Client: The target is a bacterial helix-turn-helix domain-containing protein: MNSTPLNQVLGEQLIDSRQAALMFNLPSYWLSQAKERKARRIPHYQVGKLVRFKPNELEAWIVAQQTSGKEAADA

The starting antibody Fv is: VH: QVQLVQSGAEVKKPGASVKVSCKGSGYNFEHFQMHWVRQAPGQRLEWIGEIKLHDLTIKYNQKFKGRVTLTVDISASTAYMELSSLRSEDTAVYYCARGFYLGKLDIWGQGTLVTVSS VL: DVVMTQSPLSLPVTPGEPASISCRSSQSVLLSRTYNFLNWYLQKPGQSPQLLIYGASNRASGVPDRFSGSGSGTDFTLKISRVEAEDVGVYYCMQAFHTPPTFGQGTKVEIK

Predicted starting complex, target first:
Amino acid sequence: MNSTPLNQVLGEQLIDSRQAALMFNLPSYWLSQAKERKARRIPHYQVGKLVRFKPNELEAWIVAQQTSGKEAADA
Amino acid sequence: QVQLVQSGAEVKKPGASVKVSCKGSGYNFEHFQMHWVRQAPGQRLEWIGEIKLHDLTIKYNQKFKGRVTLTVDISASTAYMELSSLRSEDTAVYYCARGFYLGKLDIWGQGTLVTVSS
Amino acid sequence: DVVMTQSPLSLPVTPGEPASISCRSSQSVLLSRTYNFLNWYLQKPGQSPQLLIYGASNRASGVPDRFSGSGSGTDFTLKISRVEAEDVGVYYCMQAFHTPPTFGQGTKVEIK
Repeated sequence: MNSTPLNQVLGEQLIDSRQAALMFNLPSYWLSQAKERKARRIPHYQVGKLVRFKPNELEAWIVAQQTSGKEAADA
Repeated sequence: QVQLVQSGAEVKKPGASVKVSCKGSGYNFEHFQMHWVRQAPGQRLEWIGEIKLHDLTIKYNQKFKGRVTLTVDISASTAYMELSSLRSEDTAVYYCARGFYLGKLDIWGQGTLVTVSS
Repeated sequence: DVVMTQSPLSLPVTPGEPASISCRSSQSVLLSRTYNFLNWYLQKPGQSPQLLIYGASNRASGVPDRFSGSGSGTDFTLKISRVEAEDVGVYYCMQAFHTPPTFGQGTKVEIK
């Protein structure tokens, strides 16, 4: 239903944790704290000391969370 | 399939309350938000509020604060909107709508007509 | 509250012809030069609203490519390249950046 990917330009854009939290309705600390990103496997990029995100990857991650509980065959 | 099914039409007197239910199916209910929107005859759509099901945070349109209560029964995959102190201008179709990210309201219930008449 | 203003409010069209609907917000709905929280909905006769466009220009799942959206900040446009009979109904723009989210007046599209 809501799994249609963002357009190519927006989806490949690097955004900061504040933008990501507001666009994807996520707690800011999930995106800003390395421990939280690692624990939740949130896709991200290190640009020097800064963390950045691609909207397409965040959308795909969110869609995967909507189907949580479906494990890979070998899990 | 993803769907939202709302409770049936209601006829109320001024001063009464109404509670509309919205049952979600076909998706992971607690991972989304539930929004409530109404449409009075001949009027534009009007947002009432939202409840984030992950942490139960609620936002209300200030226009309705004090008269509206949003609740949820997670185990029944059902959200509720209660509007009190009804007036004739509250006559409208009330919709629930699913949201989560990018500001999208992607799935809507069929609507519940609430008629307030003296 | 952010006021959303649509133009025109009534839009009779001939089948197969293009249609264009304007939406203007009283405040910018653009997050940090990145994302416009501007959606378009169609309410067909007797039905609930359905999402057509989100983020000003992204088509929702299942929406035909004859629908396109454009604009940024305060000025937005919905275009239908070739109107079909099933496209009749009322089109609403909605901003989801400022609380409360608000809708335009609606544009009634009908076959003439």

Consultant: All the structures and binding effects we discuss are predicted by computer, not measured in a laboratory.

Client: Numbering each chain sequentially, VH Lys104 just grazes target Glu59. Does K104E make the binder less effective?

Consultant: Yes, it is predicted to be far less effective, and no reliable pose emerges. A negative charge beside target Glu59 probably causes repulsion. The starting design remains our template, the best design so far.

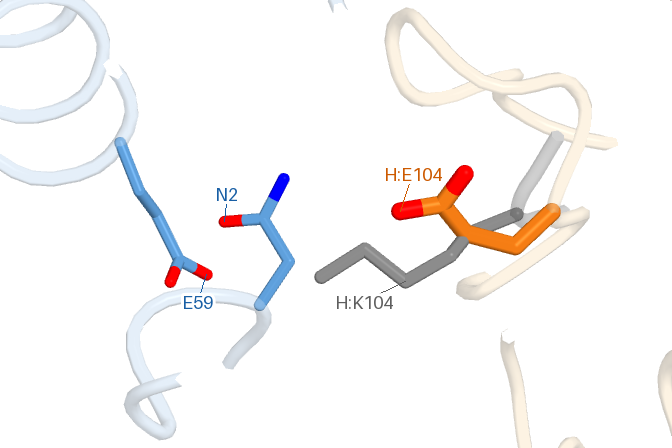
VH K104E is overlaid on the earlier pose near target Asn2 and Glu59, with the old side chain gray, the new one orange and target residues blue. These views use one predicted model apiece and draw its polar contacts as dashes; some don't hold up in repeat predictions, and the text doesn't count them.

Client: VH Tyr101 rests against target Phe24, Glu59 and Ile62, and hydrogen-bonds to Glu59. Up, down or flat: how does Y101F affect binding?

Consultant: Down, in the prediction. Phenylalanine keeps the packing but lacks the hydroxyl, suggesting that the bond to Glu59 matters.

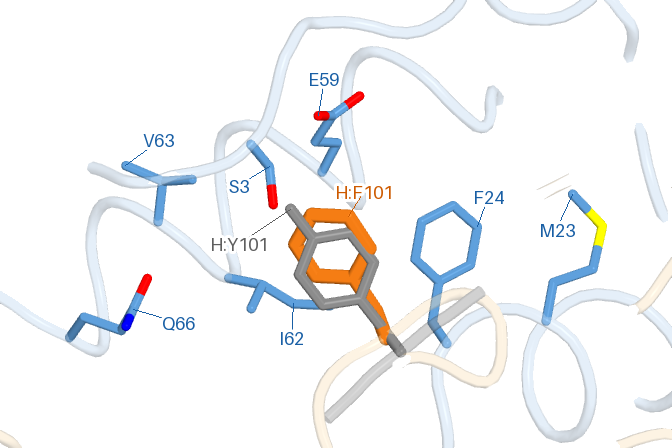
VH Y101F is shown with target Phe24, Glu59 and Ile62.

Client: VL Thr34 hydrogen-bonds to target Gln19 and touches Met23. Would T34G strengthen the grip?

Consultant: No, the modelled grip weakens. Glycine only brushes target Leu10, and the pose shifts. Removing the side chain may leave this loop less well seated.

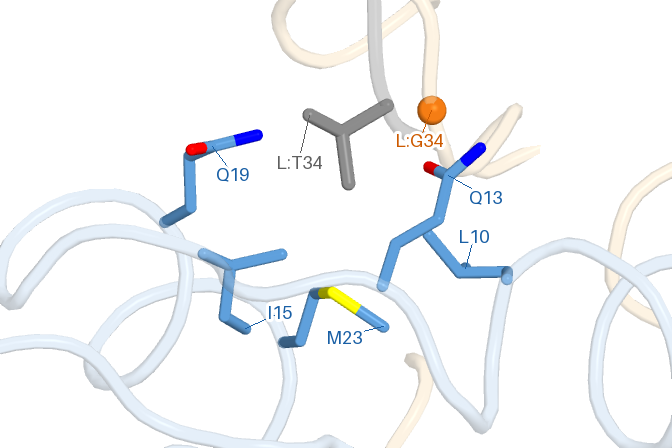
VL T34G is shown with target Leu10, Gln19 and Met23.

Client: VH Gln33 grazes target Asn25. VH Leu102 contacts target Leu6, Met23 and Phe24, with a backbone hydrogen bond to Met23. Are Q33H and L102Y together likely to reinforce the interaction?

Consultant: No, they are predicted to undermine it severely. This mutant has no dependable pose, so contacts cannot explain the loss or single out either substitution.

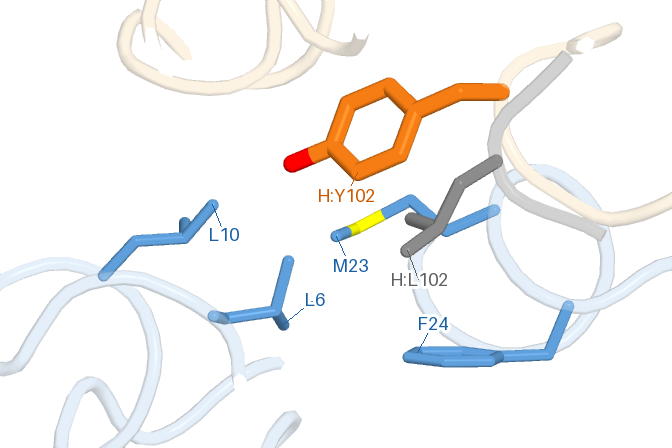
VH L102Y is overlaid on the earlier pose beside target Leu6, Met23 and Phe24.

Client: VH Lys52 hydrogen-bonds to target Asn25. VL Ser32 touches target Gln19 and bonds to it through its backbone. Can you tell me whether K52R with S32E damages the interface?

Consultant: No damage is predicted; binding likely benefits, and this mutant becomes the template. VH Arg52 keeps the Asn25 bond, lies against target Asn25 and Pro27, and bonds to the target Leu26 backbone. VL Glu32 bonds to target Gln19. In the shifted pose, VH Glu50 also bonds to Asn25, though VL Thr34 loses its Gln19 bond. Arginine's broad tip, with several hydrogen-bond donors, plausibly suits this target loop, but neither substitution can be credited alone.

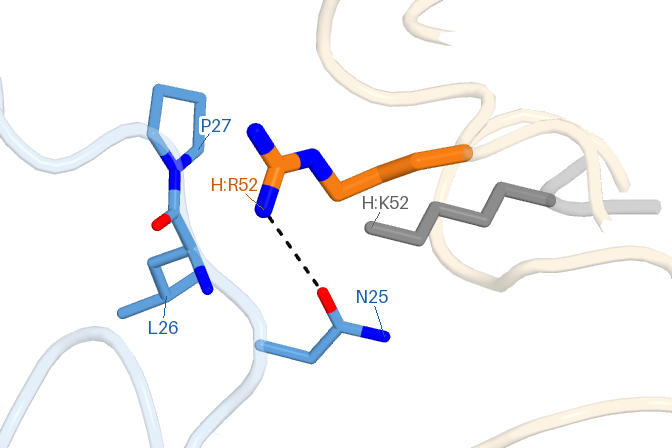
VH K52R is shown with target Asn25, Leu26 and Pro27.

Client: VH Tyr101 still bonds to target Glu59, and VL Thr34 now rests on target Leu10. Assume Y101M and T34G are introduced. Is binding predicted to drop?

Consultant: Yes, it is predicted to drop steeply. Methionine keeps the packing but loses the bond, glycine scarcely reaches Leu10, and the pose moves. Given the earlier single mutants, both may contribute.

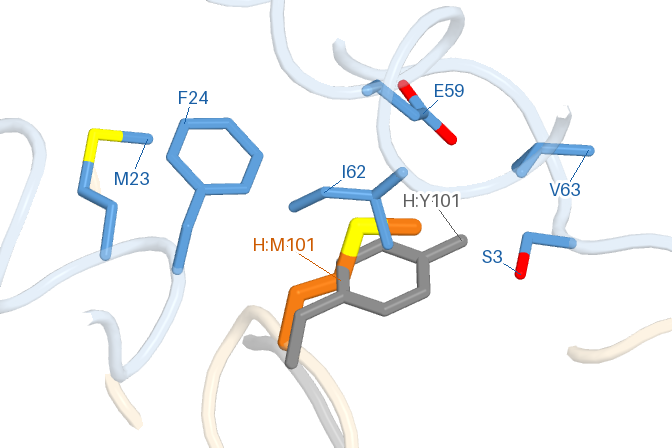
VH Y101M is shown with target Phe24, Glu59 and Ile62.

Client: VH Asp55 touches target Pro27, and VL Glu32 bonds to target Gln19. Do D55N and E32N render the binder less effective?

Consultant: Yes, far less effective by prediction, with no trustworthy pose. Both remove a negative charge, but whether that is the cause is unclear.

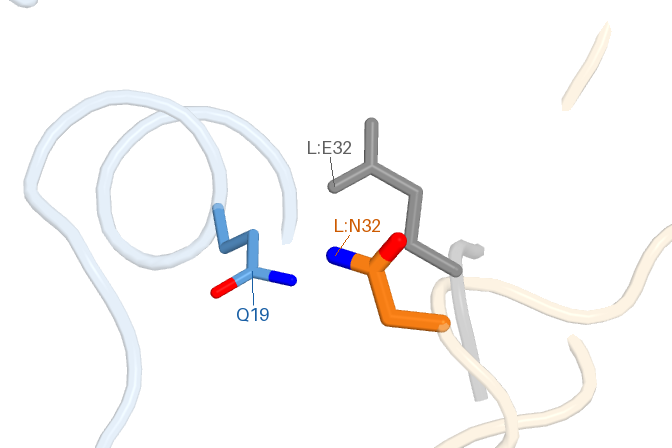
VL E32N is overlaid on the earlier pose beside target Gln19.

Client: VH Asn28 lightly touches target Gln65 and Gln66. Does N28Y send binding up, down or leave it flat?

Consultant: Computed binding goes down. Tyrosine only skims Gln66, and VH His54 loses contact with target Leu26. These small changes offer no clear explanation.

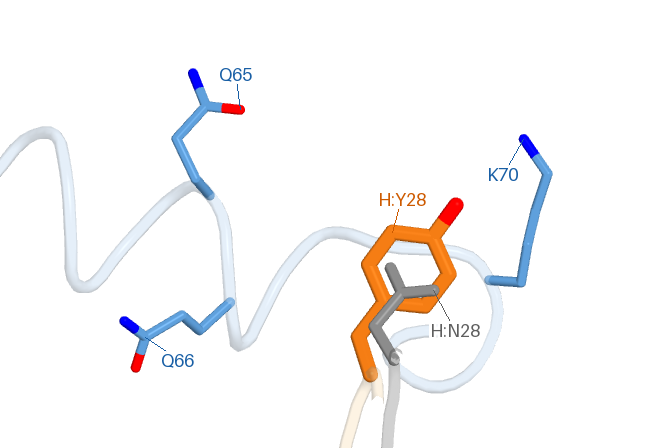
VH N28Y is shown with target Gln65, Gln66 and Lys70.

Client: VH Phe100 leans on target Gln66. Would F100Q strengthen the grip?

Consultant: Yes, it strengthens predicted binding, and the substitution joins the template. VH Gln100 hydrogen-bonds to Gln66 as the pose shifts. An amide probably suits this polar partner better than a ring that offers mainly packing.

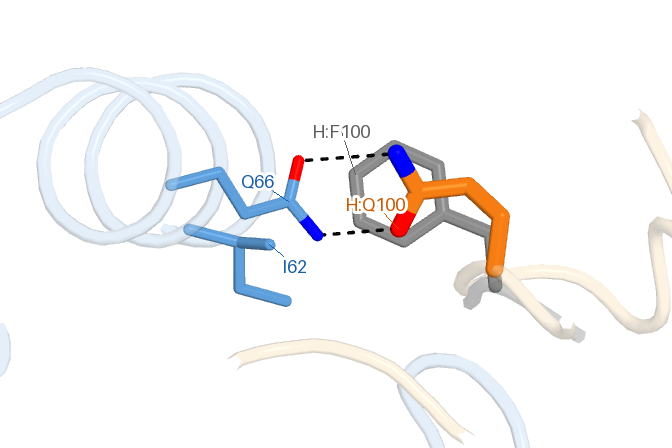
VH F100Q is shown with target Ile62 and Gln66.

Client: VH Arg52 engages target Asn25, Leu26 and Pro27, while VH Gln100 bonds to target Gln66. Is the interaction likely to be reinforced by R52L with Q100I?

Consultant: No, it is expected to be greatly undermined. Leucine makes no lasting contact, and in a shifted pose isoleucine bonds to target Asn25 through its backbone. Neither side chain can hydrogen-bond, which probably costs the pair two polar anchors.

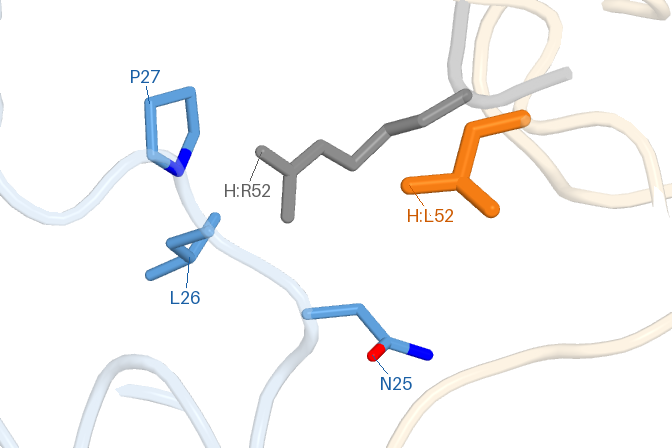
VH R52L is shown with target Asn25, Leu26 and Pro27.

Client: VH Leu102 now contacts target Leu6 and Met23, and VL Leu31 sits against target Gln19, Leu22 and Met23. Can you tell me whether L102F with L31H damages the interface?

Consultant: Yes, predicted binding suffers badly. Phenylalanine keeps the backbone bond to Met23 and trades target Leu6 for Phe24, while histidine loses Met23. Poorer hydrophobic cover of this patch may be responsible, though the two effects are not separated.

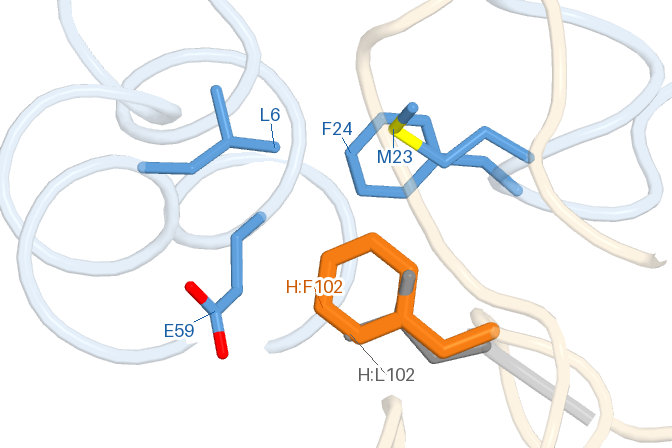
VH L102F is shown with target Leu6, Met23 and Phe24.

Client: VH Phe32 rests on target Gln66, and VL Leu31 has those same three partners. Suppose F32R and L31Y are introduced. Is binding predicted to drop?

Consultant: Yes, a large drop is predicted. Both keep their packing and add hydrogen bonds, arginine to target Gln66 and tyrosine to target Arg18, while VH Tyr101 loses target Val63. The contacts don't readily explain it; perhaps the new bonds fail to repay the cost of taking polar groups out of water.

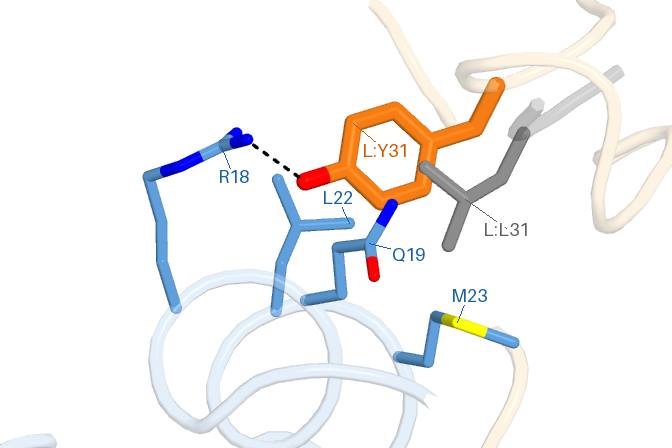
VL L31Y is shown with target Arg18, Gln19, Leu22 and Met23.

Client: VH His54 touches target Pro27 and Trp30, and VH Leu102 touches target Leu6 and Met23. Do H54F and L102F make the binder less effective?

Consultant: No, it is modelled as about equally effective, so the template stays. VH Phe54 adds target Leu26, and VH Phe102 again trades Leu6 for Phe24. Unless their effects cancel, both are tolerated, which casts suspicion on VL L31H in the earlier pair.

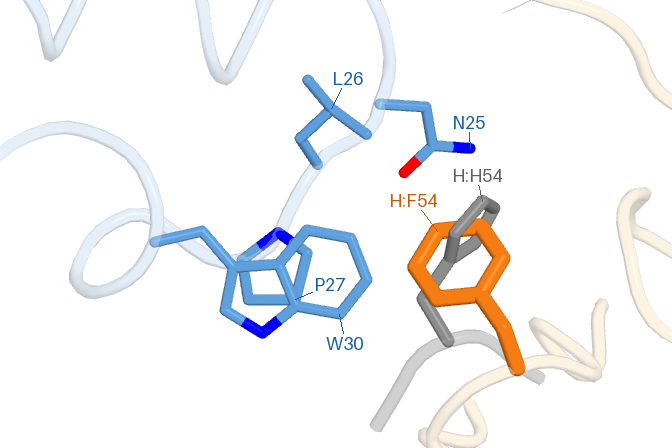
VH H54F is shown with target Leu26, Pro27 and Trp30.

Client: VH Phe32 contacts target Gln66, while VH Gly103 has no regular partner. Up, down or flat for F32L with G103K?

Consultant: Down, as computed. Leucine still meets Gln66 and lysine reaches target Asn25, but VH His31 loses its hold on Gln66 and VH Tyr101 loses target Val63. Those losses may outweigh the gains.

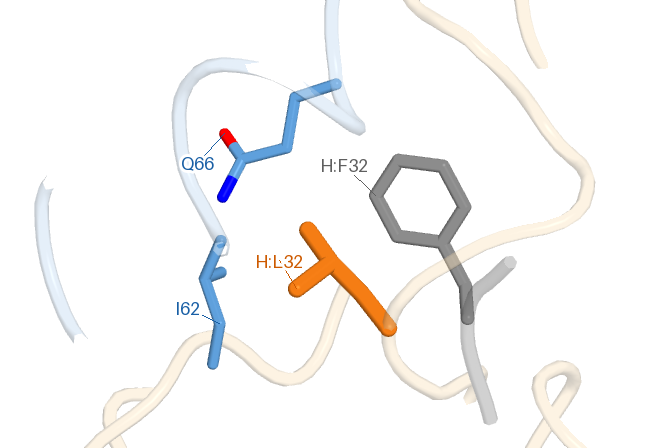
VH F32L is shown with target Ile62 and Gln66.

Client: Returning to VH Leu102, against target Leu6 and Met23, would L102R strengthen the grip?

Consultant: No, predicted binding stays roughly where it is, and the template keeps leucine. Arginine retains the backbone bond, lies along target Met23 and Phe24, and forms a salt bridge with target Glu59. That bridge may merely offset losing Leu6 and partly burying a charge.

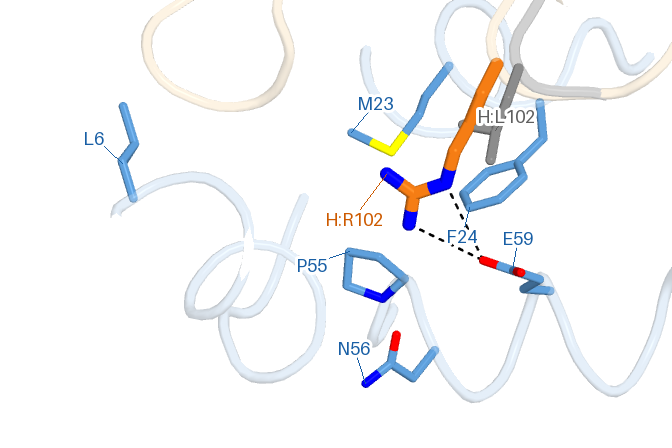
VH L102R is shown with target Leu6, Met23, Phe24 and Glu59.

Client: VH Phe32 lays its ring against target Gln66. Is F32D likely to reinforce the interaction?

Consultant: No, the predicted interaction is much weaker. Aspartate bonds to Gln66, but hydrogen bonds disappear from VH His31 to target Gln66, VH Glu50 to target Asn25, and VH Arg52 to target Leu26. The ring may help position these neighbours.

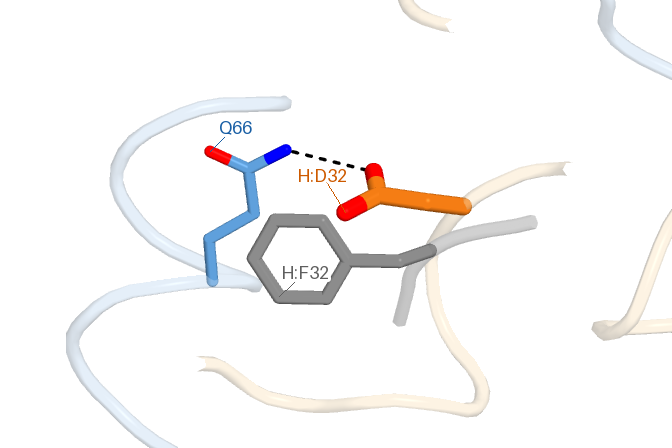
VH F32D is shown with target Gln66.

Client: Which design comes out best overall?

Consultant: The template carrying VH K52R, VH F100Q and VL S32E, which has a confidently modelled interface and is predicted to bind far better than the start: VH: QVQLVQSGAEVKKPGASVKVSCKGSGYNFEHFQMHWVRQAPGQRLEWIGEIRLHDLTIKYNQKFKGRVTLTVDISASTAYMELSSLRSEDTAVYYCARGQYLGKLDIWGQGTLVTVSS VL: DVVMTQSPLSLPVTPGEPASISCRSSQSVLLERTYNFLNWYLQKPGQSPQLLIYGASNRASGVPDRFSGSGSGTDFTLKISRVEAEDVGVYYCMQAFHTPPTFGQGTKVEIK

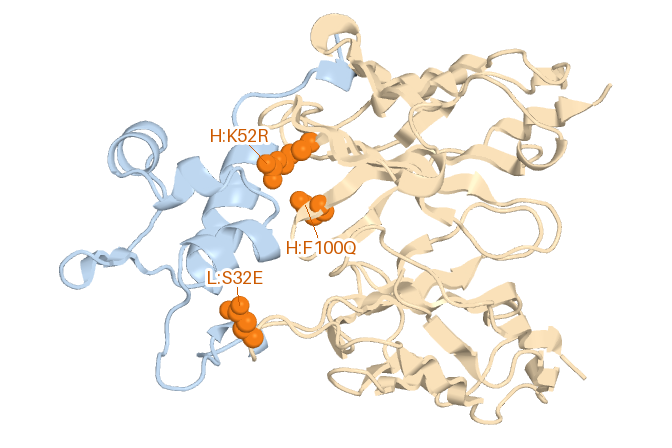
The final complex shows the target in pale blue and the binder in pale orange, with side chains that differ from the start as orange spheres.

Client: What does this target want from a binder?

Consultant: The predictions favor hydrophobic packing flanked by well-placed hydrogen bonds. Target Met23 is covered by VL Leu31, Tyr35 and Phe37 and by VH Leu102. That last position bonds through its backbone and tolerates arginine, and possibly phenylalanine, without evident gain. VH 101 does best as tyrosine, with its ring on target Phe24 and Ile62 and its hydroxyl on Glu59.

At the target loop from Asn25 to Pro27, the favored design offers VH Arg52, supported by VH Gln33 and Glu50. That arginine's advantage over lysine is seen only alongside VL Glu32, which in the final model bonds to target Gln19 and forms a salt bridge with Arg18. Target Gln66 is best served by an amide at VH 100 and an aromatic ring at VH 32.

The predictions argue against acidic residues at VH 32 or 104, glycine at VL 34 and tyrosine at VH 28. On the weaker evidence of paired substitutions, they also disfavor polar rings at VL 31, aliphatic side chains at VH 52 and 100 together, and neutralizing both VH Asp55 and VL Glu32.